The target is a response regulator from Balneolaceae, or possibly one domain of it.

Target sequence: MNGEISKKAIIVEDNLILSLLYENYLKEMVFKTVGEITSGEKAVELVKKYTPDVVIMDIMLDGKIDGVEAAAEIRKFSSAPIVFITANTDPAHLKRAENITNSKFLRKPISEDKLKKAVNYLLSGKPKV

Starting minibinder: HMTPEEREEKLKEIGKNAREVRAELQELYDNVDDPELKKKIAQQLENVDDFLMAYDRLQKNPSYQEKLIGLYEMLMKMIEKFYKEALQ

Predicted starting complex, target first:
Amino acid sequence: MNGEISKKAIIVEDNLILSLLYENYLKEMVFKTVGEITSGEKAVELVKKYTPDVVIMDIMLDGKIDGVEAAAEIRKFSSAPIVFITANTDPAHLKRAENITNSKFLRKPISEDKLKKAVNYLLSGKPKV
Amino acid sequence: HMTPEEREEKLKEIGKNAREVRAELQELYDNVDDPELKKKIAQQLENVDDFLMAYDRLQKNPSYQEKLIGLYEMLMKMIEKFYKEALQ
Repeated sequence: MNGEISKKAIIVEDNLILSLLYENYLKEMVFKTVGEITSGEKAVELVKKYTPDVVIMDIMLDGKIDGVEAAAEIRKFSSAPIVFITANTDPAHLKRAENITNSKFLRKPISEDKLKKAVNYLLSGKPKV
Repeated sequence: HMTPEEREEKLKEIGKNAREVRAELQELYDNVDDPELKKKIAQQLENVDDFLMAYDRLQKNPSYQEKLIGLYEMLMKMIEKFYKEALQ
């Protein structure tokens, strides 16, 4: 009987190729991806709807708000762990991301191992939820 | 409607063609001096490299093969559009 409960993930990434890779990495960590989306506004909606165990969030997104702004909106109602991903090199974005609690920051390109370490850190190193 | 064997053979061809396109883009990048055009070529190289990373990981996994084929077709249309614009 395969009765283990999968943890839920949301992926916010406008590059569909990278989104497929992240979905596969998370599946190997026994997550079920319940949302794959490209905008920050939609990310806020889906975190409310699905109450995910982790959010993978590209900082540079399509739409009116970036990933850090979306995370700030999420923090108004959720402590869900957030892994930020960026192509990097903009220190202003990195500094803004430091203000988001219960999060880790990774630079592209992301290996499965780097993602696993960040997710495991956020899920096991925190006092709780 | 493709058989598993036909799909596998198509994926082998996809990998070969993607690497050939990458080599062509790299040569174009190396022979262009215009900084704006170099940036556009670099973006296409990154797109092909992202695809090859997914391809290398997933092309043997039946659950992902149709998705990879669809992403490849999208990538080739993007590169075709780039070539048309660069040659105008």

Every structure and binding effect here is inferred by computation, and none has been observed in an experiment.

## K60D

The binder's K60 sits in a loop, with no lasting target contact. What does K60D do for binding? It improves it, the prediction says. D60 makes no steady contact either, so contacts don't explain the gain. This mutant becomes the parent, the best design so far and the base for further changes.

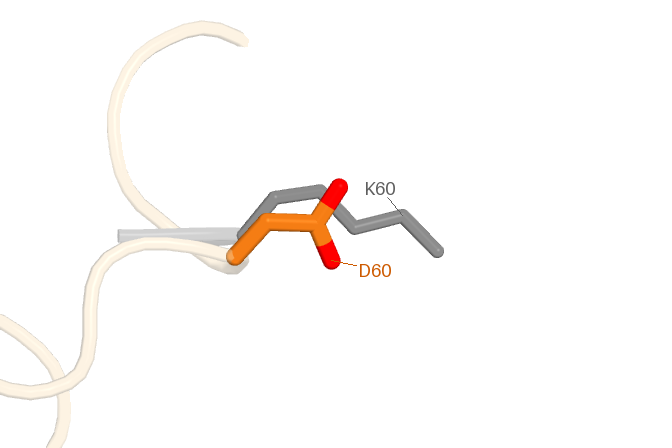
K60D, with the old side chain in gray and the new one in orange; target residues, blue in other close-ups, are too distant to appear. The close-ups each come from a single predicted structure, whose polar contacts are dashed; the text counts only contacts that most of the models share.

## N47P and Y64E

In the binder, N47 on helix 2 grazes target I17, while Y64 on helix 3 rests against target L20 and hydrogen-bonds to E23 and N24. Is N47P with Y64E an upgrade? No, it is a large predicted downgrade, and the mutant can't be placed reliably on the target. Either change could be responsible: proline disrupts helices, and glutamate puts a negative charge near target E23.

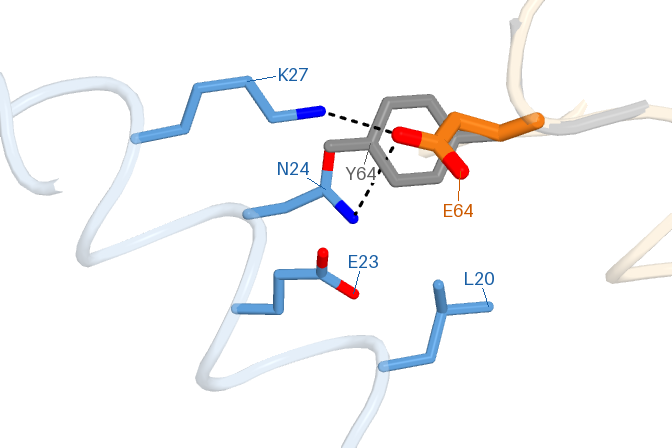
Y64E beside target L20, E23, N24 and K27.

## G70E

G70, on binder helix 3, has no regular partner on the target. What's G70E likely to do to predicted binding? Likely nothing. The glutamate finds no partner either, and binder M74 loses touch with target I17 at no apparent cost. The parent keeps G70.

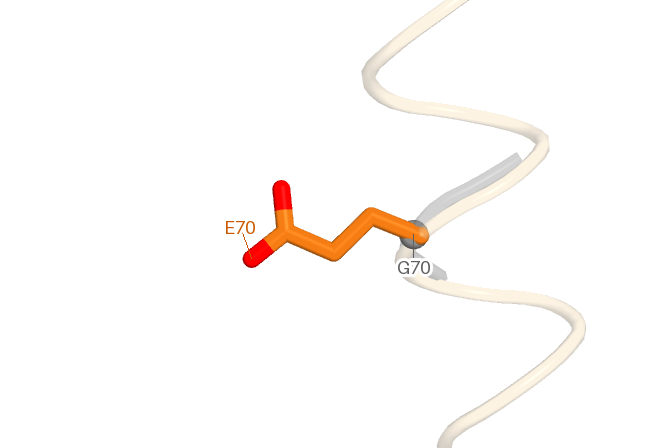
G70E, with no target residue near enough to show.

## N47Q and D50Y

On binder helix 2, N47 skims target I17, and D50 hydrogen-bonds to target N15 while leaning on L18. With N47Q and D50Y, is predicted binding increased, decreased or unchanged? Greatly increased, and this mutant is the new parent.

Q47 takes over the bond to target N15, Y50 lies against target L18 and P109, and binder M53 now reaches P109 too. Plausibly the longer glutamine does the polar work while the aromatic ring covers a hydrophobic patch, though neither change can be credited alone.

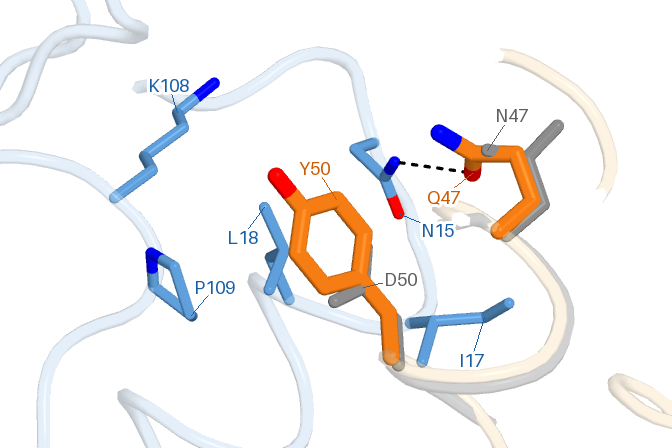
N47Q and D50Y with target N15, I17, L18, K108 and P109.

## V48S and L68F

The binder's V48, on helix 2, makes no sustained target contact, and L68, on helix 3, only brushes target L20. Do V48S and L68F make the association less stable? Yes, much less stable in the model. S48 and F68 engage the target no more than their predecessors, and binder F51 even gains contact with target I17. The contacts don't account for the loss, which may come from disturbed packing within the binder.

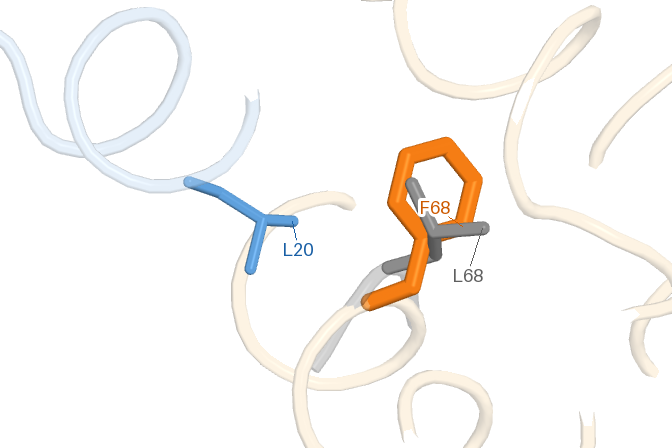
L68F next to target L20.

## A54S and L58F

On binder helix 2, A54 sits against target L21, and L58 against target L20 and N24. What would you expect from A54S with L58F? Expect far weaker binding, with no dependable model of the complex. Serine brings a polar group to a greasy spot, and phenylalanine may be too bulky, but their effects can't be separated.

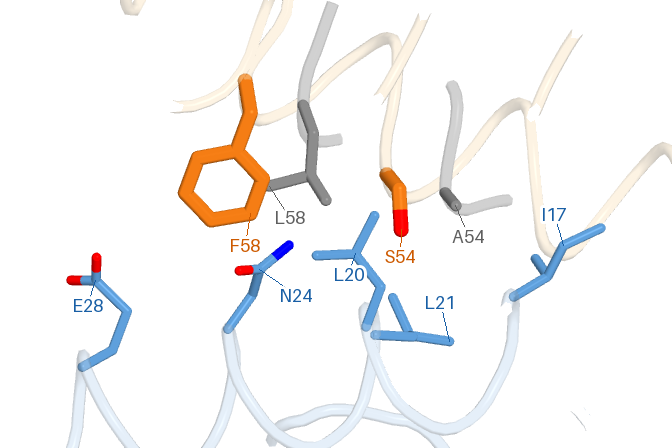
A54S and L58F among target I17, L20, L21, N24 and E28.

## Q47M and R57G

Binder Q47 hydrogen-bonds to target N15. Further along helix 2, R57 hydrogen-bonds to target N24, lies along N24 and Y25, and forms a salt bridge with E112. Briefly, how do Q47M and R57G affect predicted binding? They impair it severely, and no convincing bound arrangement emerges. Both could contribute: methionine lacks glutamine's amide, while glycine removes arginine's whole side chain and tends to loosen helices.

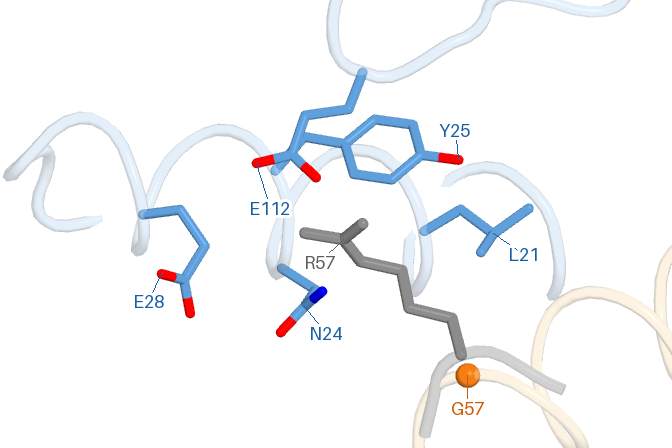
R57G facing target L21, N24, Y25, E28 and E112.

## A54L and L68Y

The binder's A54 nestles against target L21, while its L68 just reaches target L20. Is A54L with L68Y an upgrade? No, it is a steep computed downgrade, leaving the binder's placement uncertain. Leucine may not fit where alanine's methyl group does, although the aromatic ring at 68 could also be to blame.

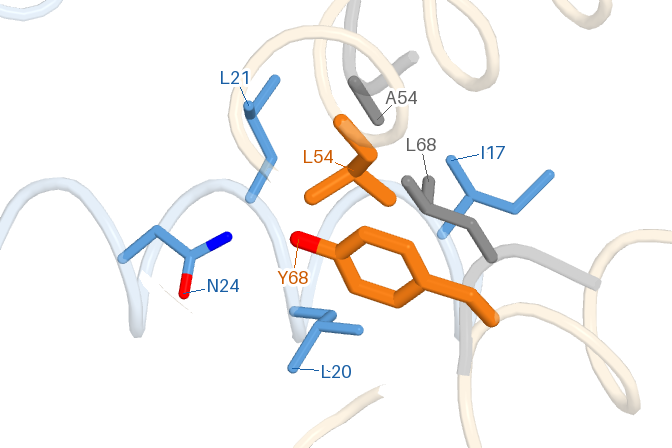
A54L and L68Y with target I17, L20, L21 and N24.

## R57Y

Binder R57 spans target N24, Y25 and E112. What's R57Y likely to do to binding? Likely diminish it sharply, by the prediction. Tyrosine still meets target Y25 and hydrogen-bonds to E112, but the salt bridge and the contacts with N24 are gone. Binder Y64 also lets go of target E23. A neutral ring seems a poor substitute for arginine's charge and flexible reach.

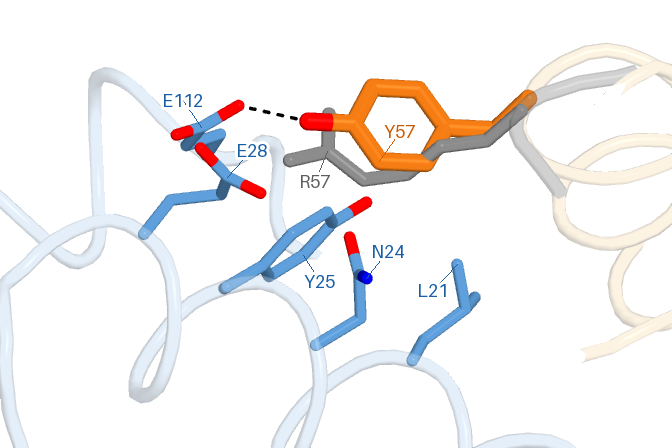
R57Y alongside target L21, N24, Y25, E28 and E112.

## Q47L

The binder's Q47 supplies a hydrogen bond to target N15. Does Q47L leave modelled binding increased, decreased or unchanged? Decreased. Leucine makes only glancing contact with target N15 and I17, and binder M53 slips off target P109. This suggests that a hydrogen bond is worth more here than a hydrophobic side chain of similar size.

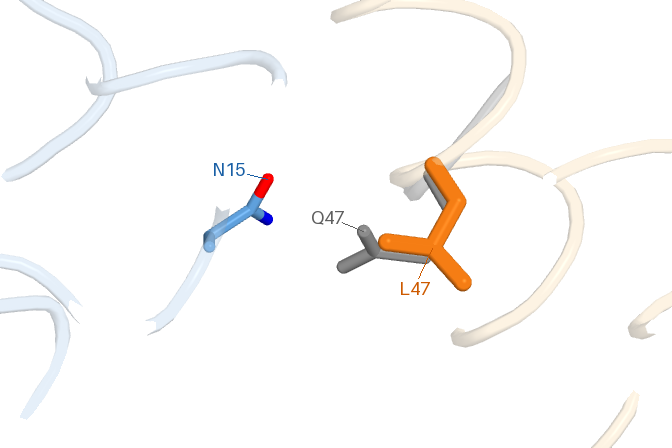
Q47L near target N15.

## F51L and R57Q

On binder helix 2, F51 lightly touches target I17, and R57 holds target N24, Y25 and E112. Do F51L and R57Q make the association less stable? Yes, it is predicted to be far less stable.

Binder L51 and Y50 both settle against target I17, but Q57 meets only target L21, and binder Y64 loses its hydrogen bond to target N24. The added hydrophobic contact probably can't repay the lost polar bonds, though F51L may carry its own cost.

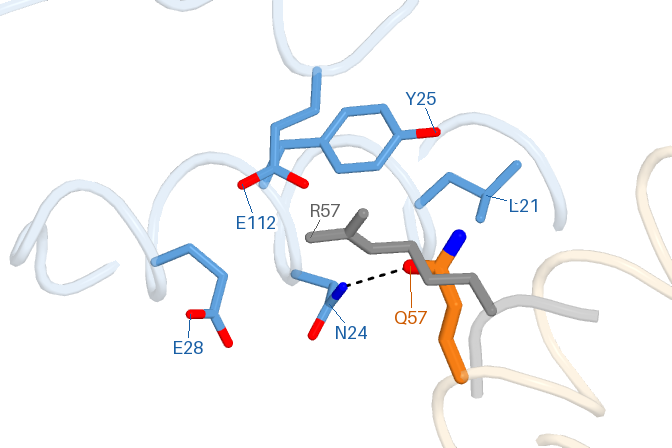
R57Q with target L21, N24, Y25, E28 and E112.

## Q47L and L58F

Binder Q47 bonds to target N15, and binder L58 presses against target L20 and N24. What would you expect from Q47L plus L58F? Expect much weaker binding, with no trustworthy fit to the target. Q47L alone does milder harm, which suggests that phenylalanine adds to the damage, perhaps by crowding.

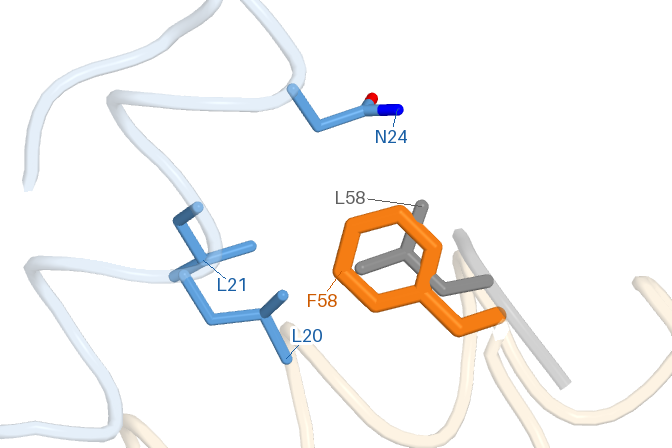
L58F beside target L20, L21 and N24.

## Y64Q

The binder's Y64 lies across target L20, E23 and N24, hydrogen-bonding to the last two. In short, what does Y64Q do to predicted binding? It impairs it badly. Glutamine retains only a contact with target N24, and binder R57 loses its hydrogen bond to that residue. Polarity alone appears insufficient without the ring's broad surface and reach.

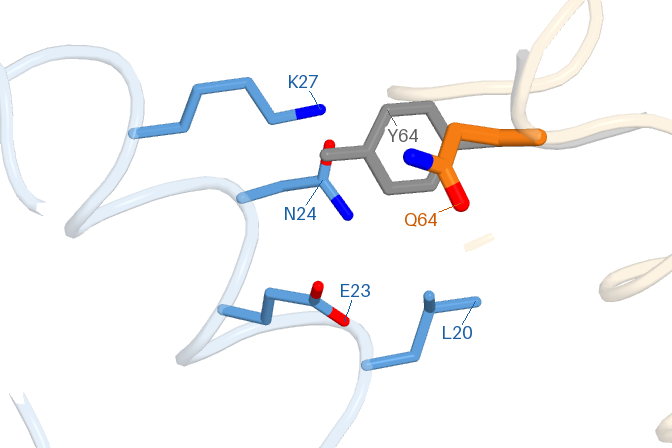
Y64Q facing target L20, E23, N24 and K27.

## L58Q

Binder L58 tucks against target L20 and N24. Is L58Q an upgrade? No, it is a major predicted downgrade, with no well-defined complex to inspect. Glutamine is close to leucine in size, so the likely trouble is a polar amide against the target's hydrophobic L20.

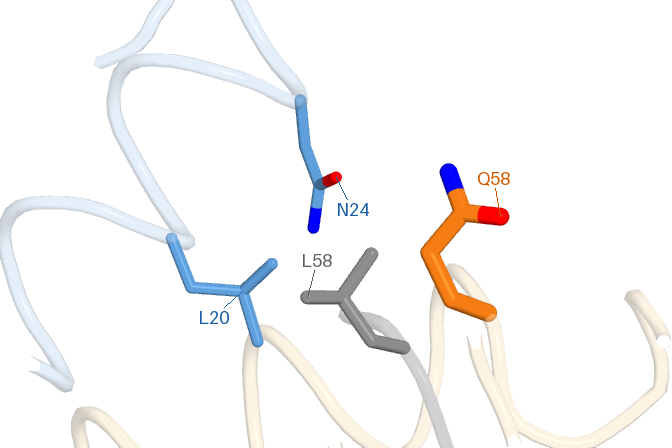
L58Q next to target L20 and N24.

## N61D

N61 lies in a binder loop and has no consistent target contact. What's N61D likely to do to computed binding? Likely very little. D61 also stays unengaged, and although binder Y50 picks up target I17, the change isn't kept. Extra negative charge in this loop is apparently no general recipe.

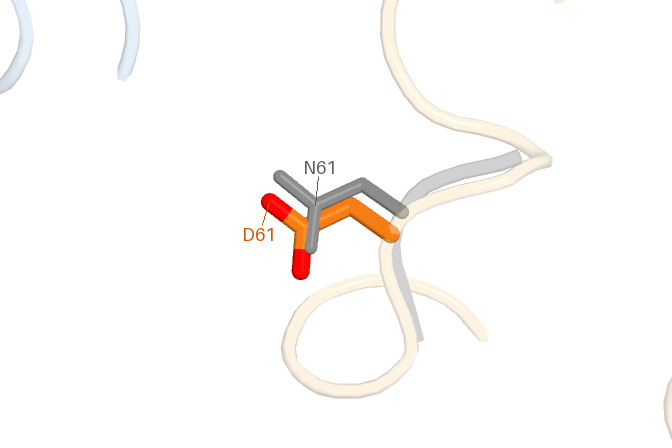
N61D, with no target residue within drawing range.

## R57S

Binder R57 reaches across to target N24, Y25 and E112. With R57S, is predicted binding increased, decreased or unchanged? Heavily decreased. Serine scarcely reaches target N24. Binder M53 loses target P109, and binder Y64 loses its packing against target E23 and its bond to N24. A short, neutral side chain seems to forfeit arginine's contacts and unsettle others too.

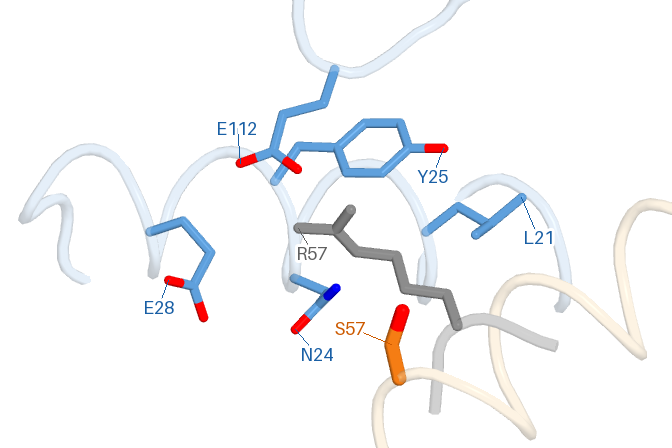
R57S opposite target L21, N24, Y25, E28 and E112.

## S63G

S63, on binder helix 3, forms no persistent contact with the target. What would you expect from S63G? Expect roughly unchanged binding. Glycine makes no steady contact either, consistent with a position that contributes little, and the parent keeps its serine.

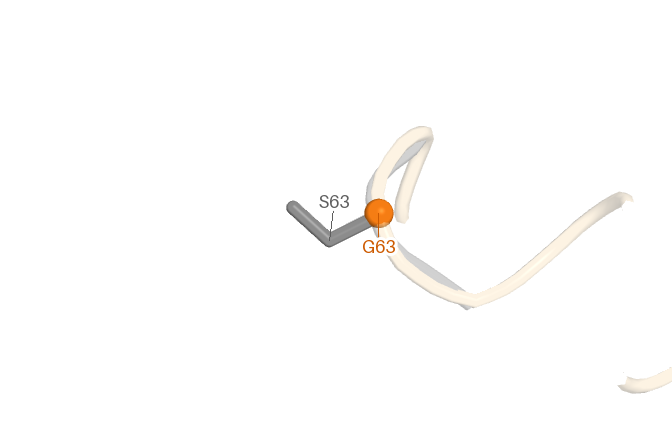
S63G, with no target residue close enough to appear.

## What this target wants

The best design carries K60D, N47Q and D50Y, and is predicted to bind far better than the starting one, with a confidently modelled interface.

Final sequence: HMTPEEREEKLKEIGKNAREVRAELQELYDNVDDPELKKKIAQQLEQVDYFLMAYDRLQDNPSYQEKLIGLYEMLMKMIEKFYKEALQ

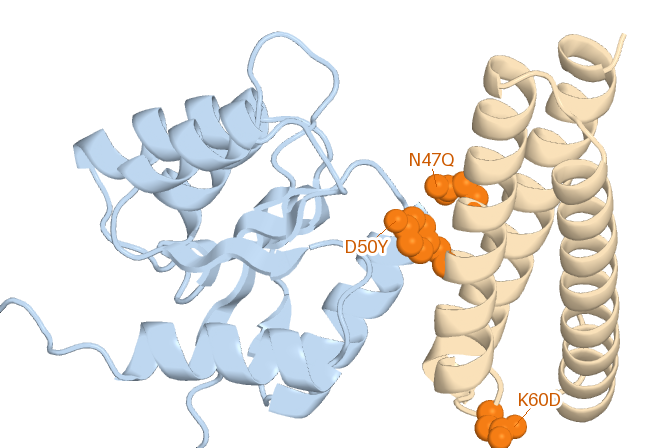
The final complex, with the target pale blue, the binder pale orange, and the side chains from N47Q, D50Y and K60D as orange spheres.

The predictions favor a binder whose helices 2 and 3 cover the target's hydrophobic L16, I17, L18, L20 and L21, with polar bonds alongside. Single changes make the clearest case for three binder positions: a long, positive arginine at 57 for target N24, Y25 and E112, a hydrophobic leucine at 58 for target L20, and a tyrosine at 64 that covers L20 while bonding to E23 and N24.

They also favor pairing binder Q47, which hydrogen-bonds to target N15, with an aromatic Y50 over target L18 and P109. The binder's M53, A54, K67, L71 and M74 complete the contact surface. Of these only A54 is varied, and never alone, so its apparent need to stay small and nonpolar is tentative. Aspartate at binder position 60 helps for reasons the contacts don't reveal.

The predictions argue against replacing the binder's R57 or Y64, making position 58 polar or bulkier, or trading Q47's amide for a hydrophobic group. Changes off the interface deserve care as well, since V48S with L68F is very costly even though neither position has much contact with the target.